Student: What is the target?

Tutor: Bacterial uL18, a protein of the large ribosomal subunit. The binder is a nanobody.

Student: Here is the target sequence: MQNRQQKQKAIAQRRRRHRIRKRISGTAERPRLVVRRSLRNIEAQLVDDVAGHSIIGLSTLAKGFDKQIPRTQQGHELGKLIASKAKEQGVEKVVFDRAGLIYHGVIRAVAEGAREGGLQF

And the starting nanobody: EVQLQESGGGLVQAGGSLRLSCAASGRTFSIEAMGWFRQAPGKEREFVAEIRWSSGSTYYADSVKGRFTISRDNAKNTVYLQMNSLKPEDTAVYYCAALLYDRPSKLYWGQGTQVTVSS

Where do they meet?

Tutor: Around the target's Arg36, Arg37, Ser38, Leu39 and Arg40, where a strand runs into a loop, with its Arg71 and His104 nearby. Numbering is sequential along each chain, not an antibody scheme, and substitutions are always in the binder. All structures and binding effects here are model predictions, with nothing measured.

Student: With Glu32→Lys, Arg52→Tyr, Arg103→Asn and Ser105→Gly, does the binder become less sticky?

Tutor: Yes, much less sticky in the prediction, with no reliable pose. Binder Glu32, in CDR1, forms a salt bridge with target Arg37. Lysine would turn that attraction into repulsion, though the other substitutions may share the blame.

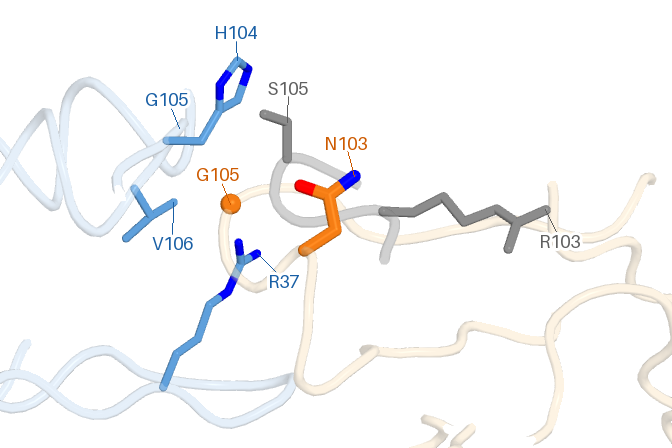
Binder Ser105→Gly and Arg103→Asn near target Arg37, His104, Gly105 and Val106, with old side chains gray, new ones orange and target residues blue. Each close-up shows one of several predicted models, with close polar atoms joined by dashes; the text counts only contacts that most of the models share.

Student: Is Arg52→Gly likely to strengthen binding?

Tutor: No, it is predicted to weaken it. Binder Arg52, in CDR2, hydrogen-bonds to the backbone of target Arg37. Glycine has no side chain to do that and may loosen the loop, but the variant's placement is uncertain.

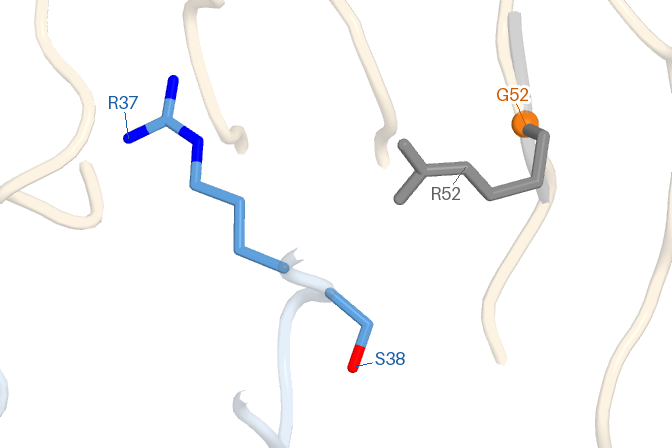
Binder Arg52→Gly laid onto the earlier pose, beside target Arg37 and Ser38.

Student: Do Glu50→His, Ala97→Phe, Ala98→Trp and Pro104→Gln sacrifice binding strength?

Tutor: Yes, the predicted loss is large, and no clear pose emerges. Binder Glu50, in CDR2, rests against target Ser38 and Leu39 and hydrogen-bonds to the latter's backbone. The CDR3 alanines only graze that leucine, but large rings there might crowd it.

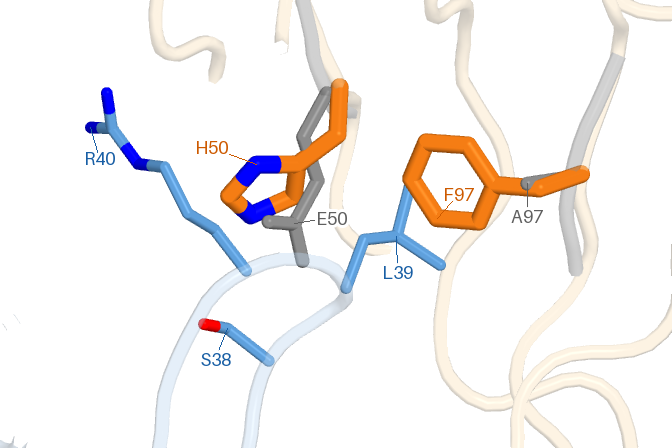
Binder Glu50→His and Ala97→Phe laid onto the earlier pose, near target Ser38, Leu39 and Arg40.

Student: Would Leu99→Ile with Leu107→Phe be worth keeping?

Tutor: No, modelled binding declines, and the pose is unresolved. Both CDR3 leucines touch target Leu39, and binder Leu99 also meets target Arg37 and Ser38. The replacements remain hydrophobic, so shape may be the problem.

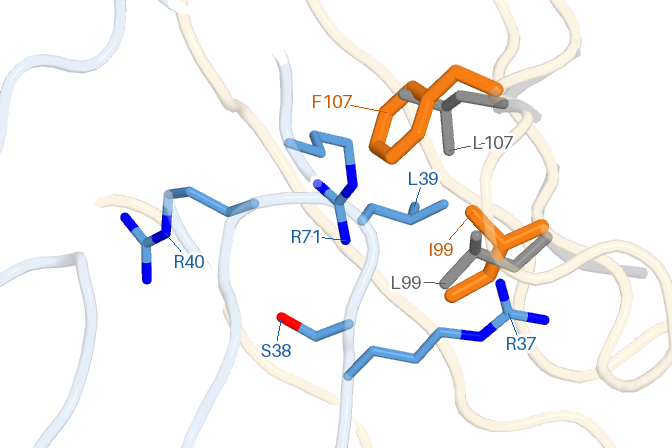
Binder Leu99→Ile and Leu107→Phe laid onto the earlier pose, near target Arg37, Leu39 and Arg71.

Student: Is the effect of Glu32→Asp, Arg52→Asn, Leu99→Glu and Arg103→Asp on affinity positive, negative or null?

Tutor: Strongly negative, as computed, without a dependable pose. Acids might seem to suit an arginine-rich site, but binder Glu99 would put a charge where leucine packs against target Leu39. That is only one possible cause.

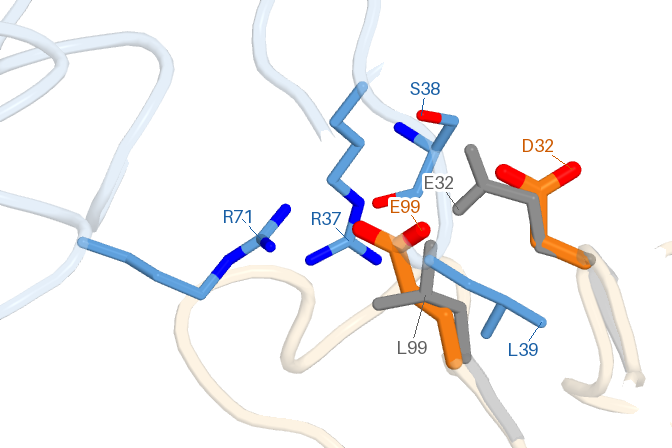
Binder Leu99→Glu and Glu32→Asp laid onto the earlier pose, near target Arg37, Ser38, Leu39 and Arg71.

Student: Does Glu50→Val alone make the binder less sticky?

Tutor: Yes, far less sticky by prediction, and it no longer docks convincingly. Valine cannot make glutamate's hydrogen bond to the backbone of target Leu39, which suggests that bond is an anchor.

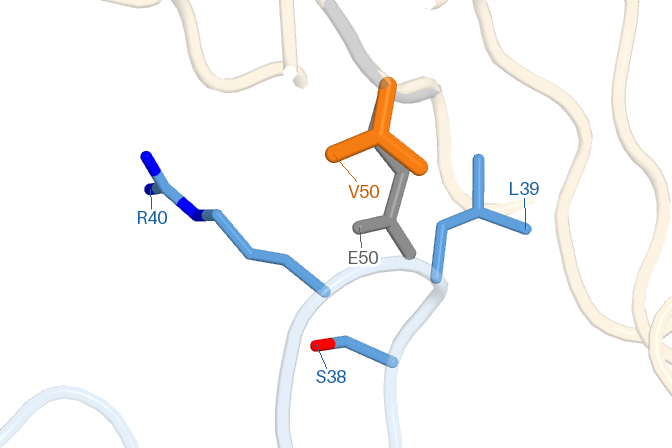
Binder Glu50→Val laid onto the earlier pose, near target Ser38, Leu39 and Arg40.

Student: Is Glu50→Leu likely to strengthen binding?

Tutor: No, it is expected to weaken it greatly, again with no clear pose. Leucine is closer to glutamate in size, so the missing carboxylate probably matters more than bulk.

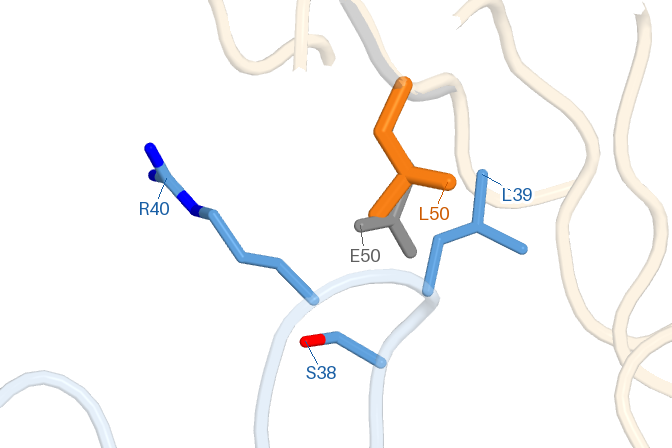
Binder Glu50→Leu laid onto the earlier pose, near target Ser38, Leu39 and Arg40.

Student: Does Gly35→Ala together with Glu50→Leu sacrifice strength?

Tutor: Yes, a great deal of predicted strength, and the pose stays uncertain. Binder Gly35, in CDR1, just brushes target Leu39. An added methyl group there does not compensate for losing the glutamate.

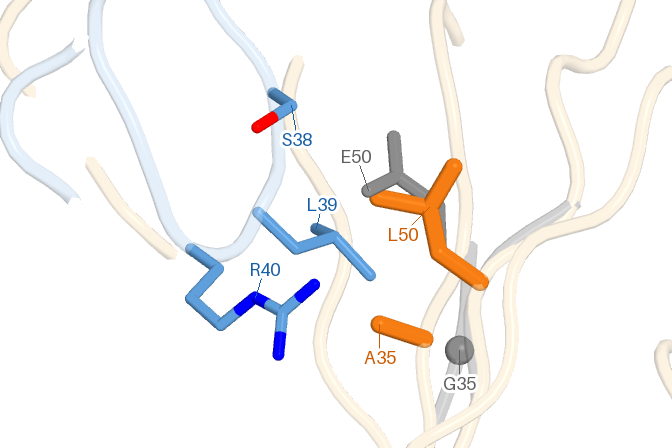
Binder Glu50→Leu and Gly35→Ala laid onto the earlier pose, near target Ser38, Leu39 and Arg40.

Student: Would Ala33→Ser, Arg52→Asn, Tyr101→Val and Arg103→Asp be worth keeping?

Tutor: Not especially; predicted binding barely changes, so the starting design remains the parent sequence. Binder Ser33, in CDR1, settles against target Leu39, while Val101 gives up the tyrosine's packing on target Leu101. Binder positions 52, 100 and 104 lose their hydrogen bonds to target Arg37. The contacts don't explain why that costs so little, but those bonds are evidently not always essential.

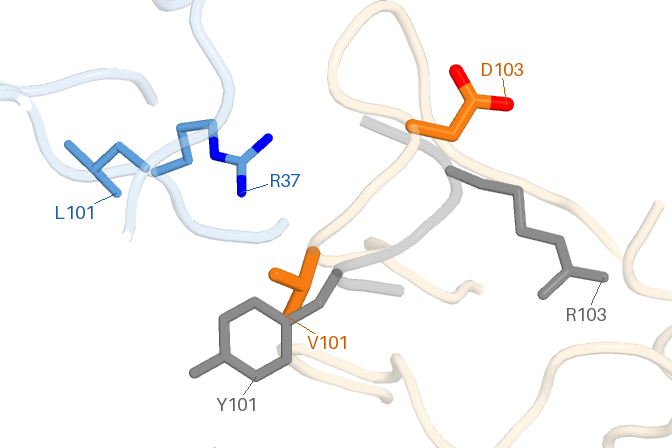
Binder Tyr101→Val and Arg103→Asp near target Arg37 and Leu101.

Student: Is the effect of Pro104→Gln alone positive, negative or null?

Tutor: Positive in the model, and this variant becomes the parent sequence. Binder Pro104, in CDR3, hydrogen-bonds through its backbone to target Arg37, whereas glutamine makes no lasting contact. However, binder Arg103 now packs against target His104, and binder Ser105 against target Gly105, although binder Leu99 leaves target Leu39. Removing the rigid proline may let the loop settle better.

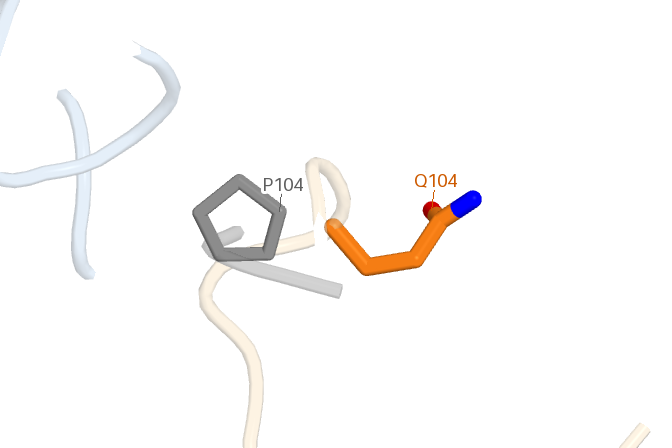
Binder Pro104→Gln, with the old binder laid onto the new pose and no target residue near enough to draw.

Student: With Glu32→Asp and Arg52→Tyr, does the binder become less sticky?

Tutor: Yes, it is predicted to be less sticky. The shorter Asp32 keeps the salt bridge to target Arg37 but loses its packing there. Binder Tyr52 retains the backbone hydrogen bond and adds contacts with target Arg36 and Ser38, so the decline is not fully explained.

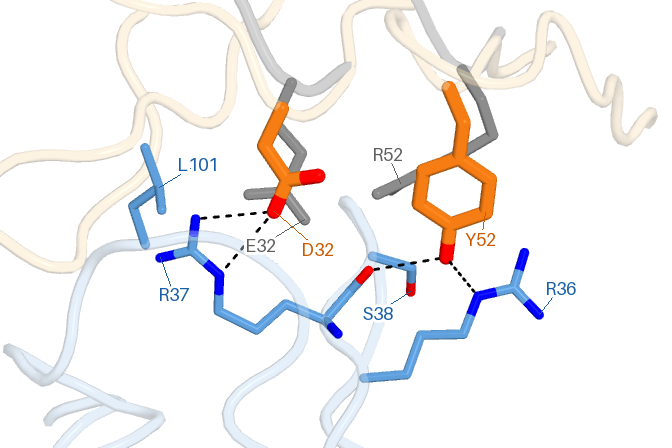
Binder Arg52→Tyr and Glu32→Asp near target Arg36, Arg37, Ser38 and Leu101.

Student: Are Ala33→Ile and Arg103→Asp likely to strengthen binding?

Tutor: No, the model suggests they weaken it. Binder Ile33 reaches target Ser38 as well as Leu39, but Asp103 loses the contact with target His104. Binder Gln104 gains a hold on target Arg37, while binder Glu32 and Leu99 lose packing there. Binder Arg52 also comes close to target Arg36, where like charges may repel.

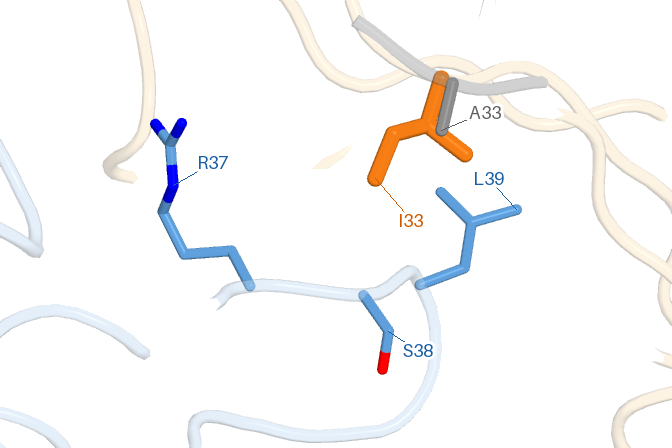
Binder Ala33→Ile beside target Arg37, Ser38 and Leu39.

Student: Do Glu32→Ser and Ala33→Leu sacrifice strength?

Tutor: Yes, computed strength falls sharply, with no trustworthy pose. Serine cannot form the salt bridge to target Arg37, and leucine may fit poorly where alanine meets target Leu39.

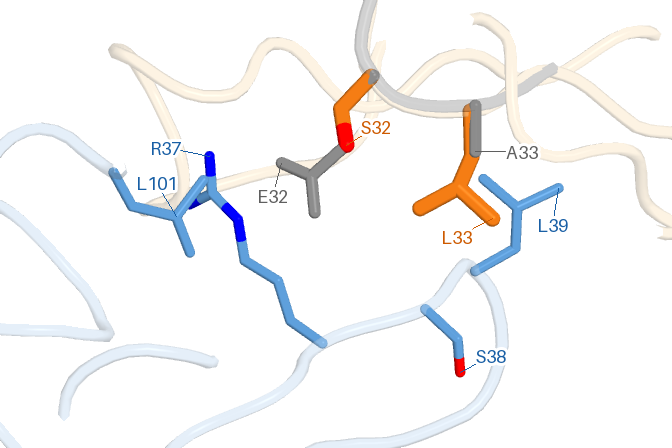
Binder Ala33→Leu and Glu32→Ser laid onto the earlier pose, near target Arg37, Ser38, Leu39 and Leu101.

Student: Would Arg52→Thr with Ala97→Leu be worth keeping?

Tutor: No, predicted binding declines. Binder Leu97 packs against target Leu39, but Thr52 loses the hydrogen bond to target Arg37. The binder shifts, giving up packing on target Arg37 and Leu101, which perhaps outweighs the gain.

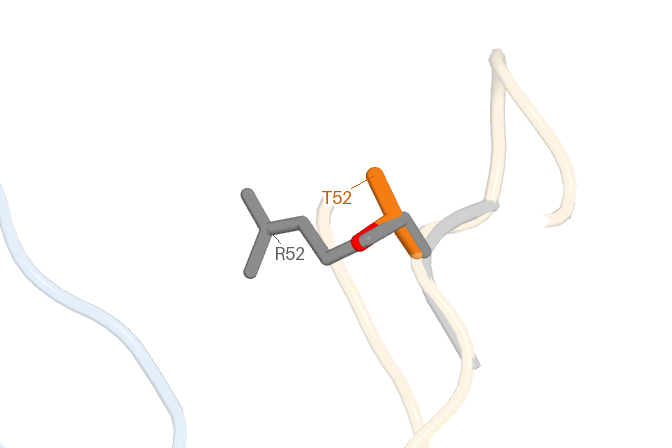
Binder Arg52→Thr, with the old binder laid onto the new pose and no target residue near enough to draw.

Student: What about Glu32→Leu, Leu99→Val, Arg103→His and Ser105→Val: positive, negative or null?

Tutor: Strongly negative in the prediction, leaving no credible pose. The acid facing target Arg37 is gone again, as is the hydroxyl of binder Ser105, a residue that hydrogen-bonds to the backbone of target Val106. Either loss could contribute.

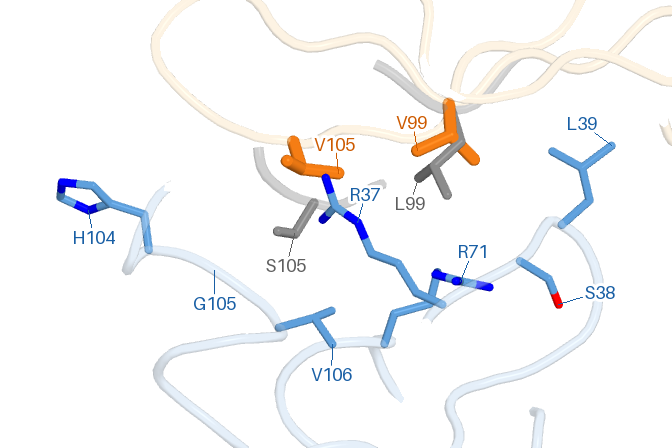
Binder Ser105→Val and Leu99→Val laid onto the earlier pose, near target Arg37, Leu39, Gly105 and Val106.

Student: With Glu32→Leu, Gly35→Ile, Glu50→Pro and Ala98→Gly, is the binder less sticky?

Tutor: Yes, it is expected to be much less sticky, and cannot be placed reliably. This removes both the acid paired with target Arg37 and the one bonded to target Leu39's backbone. Proline may also distort the binder's strand.

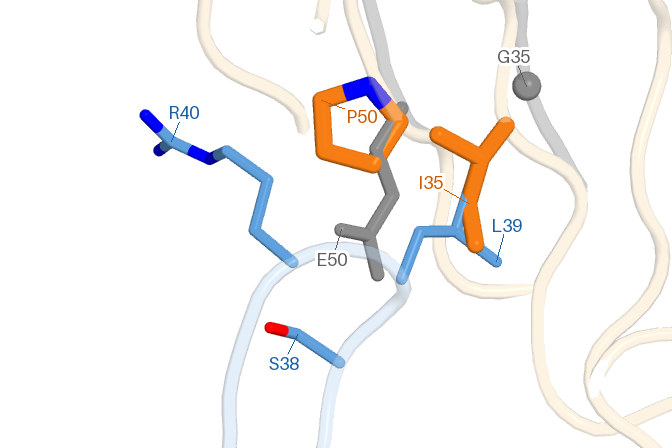
Binder Glu50→Pro and Gly35→Ile laid onto the earlier pose, near target Ser38, Leu39 and Arg40.

Student: Are Glu32→Asp, Ala33→Ile, Arg52→Tyr and Leu99→Met likely to strengthen binding?

Tutor: Yes, the prediction improves, making this the parent sequence. Binder Asp32 keeps the salt bridge, Ile33 spans target Arg37, Ser38 and Leu39, and Tyr52 both packs on target Arg37 and bonds to its backbone. Flexible Met99 trades target Arg37 and Ser38 for Leu39 and Arg71. Binder Tyr101 moves from target Leu101 to Ile102.

The first three substitutions each appear in earlier, weaker variants, so context seems to matter. Isoleucine may supply packing that aspartate loses, while tyrosine avoids a positive charge near target Arg36. None can take sole credit.

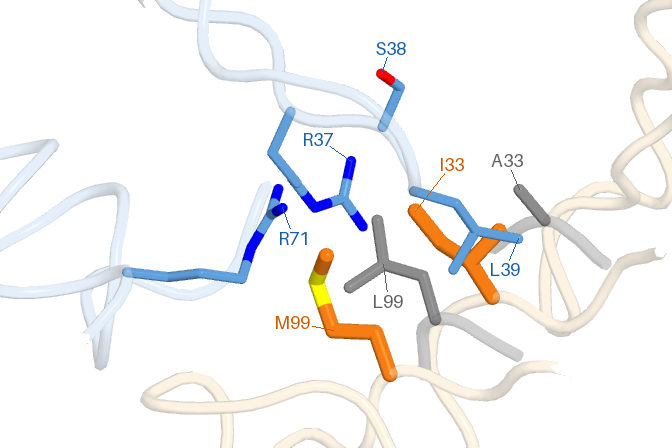
Binder Leu99→Met and Ala33→Ile near target Arg37, Ser38, Leu39 and Arg71.

Student: Do Tyr59→Phe and Arg103→Asp sacrifice strength?

Tutor: No, predicted strength improves, and both are carried forward. Binder Phe59, in CDR2, still packs against target Arg36 but loses tyrosine's hydrogen bond to it. Binder position 103 has no stable contact before or after, while binder Tyr101 gains a backbone hydrogen bond to target His104. Added negative charge may suit this basic site, though the two effects cannot be separated.

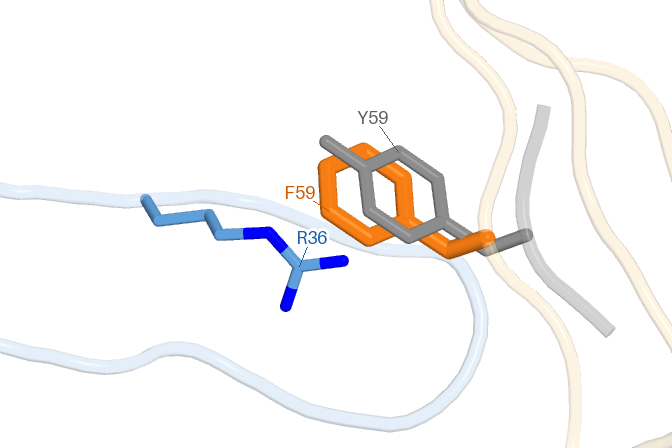
Binder Tyr59→Phe beside target Arg36.

Student: Which design is best overall?

Tutor: That last variant, predicted to bind far better than the start, with a confidently modelled interface. It carries Glu32→Asp, Ala33→Ile, Arg52→Tyr, Tyr59→Phe, Leu99→Met, Arg103→Asp and Pro104→Gln: EVQLQESGGGLVQAGGSLRLSCAASGRTFSIDIMGWFRQAPGKEREFVAEIYWSSGSTFYADSVKGRFTISRDNAKNTVYLQMNSLKPEDTAVYYCAAMLYDDQSKLYWGQGTQVTVSS

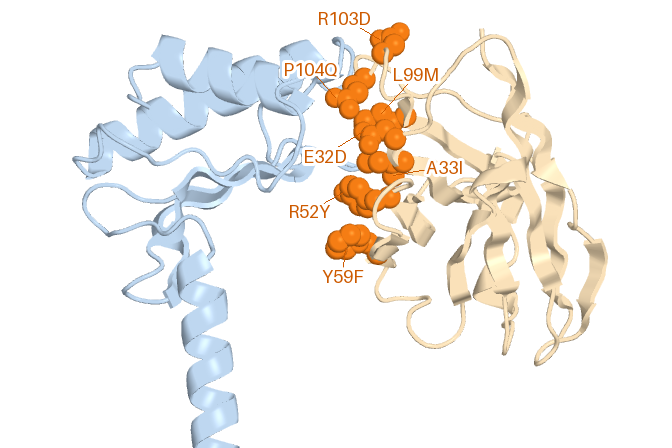
The final complex, with the target pale blue, the binder pale orange and side chains that differ from the start as orange spheres.

Student: So what does this target want from a binder?

Tutor: The predictions favor acids facing its arginines. Binder position 32 pairs with target Arg37, and binder Glu50 ends up pairing with target Arg36 while holding the backbone of target Leu39. They also favor hydrophobic cover for that leucine, from binder Ile33, Phe37 and Leu107.

The target's arginines offer packing surfaces too: binder Tyr52 lies against Arg37, Phe59 against Arg36, Phe47 against Arg40 and Met99 against Arg71. In CDR3, glutamine is preferred to proline at 104, and finally bonds to target Val106's backbone.

The predictions argue most clearly against replacing binder Glu50. Losing the acid at 32, putting glycine at 52 and crowding 97 and 98 with rings also look unfavorable, although only the glycine is seen in isolation.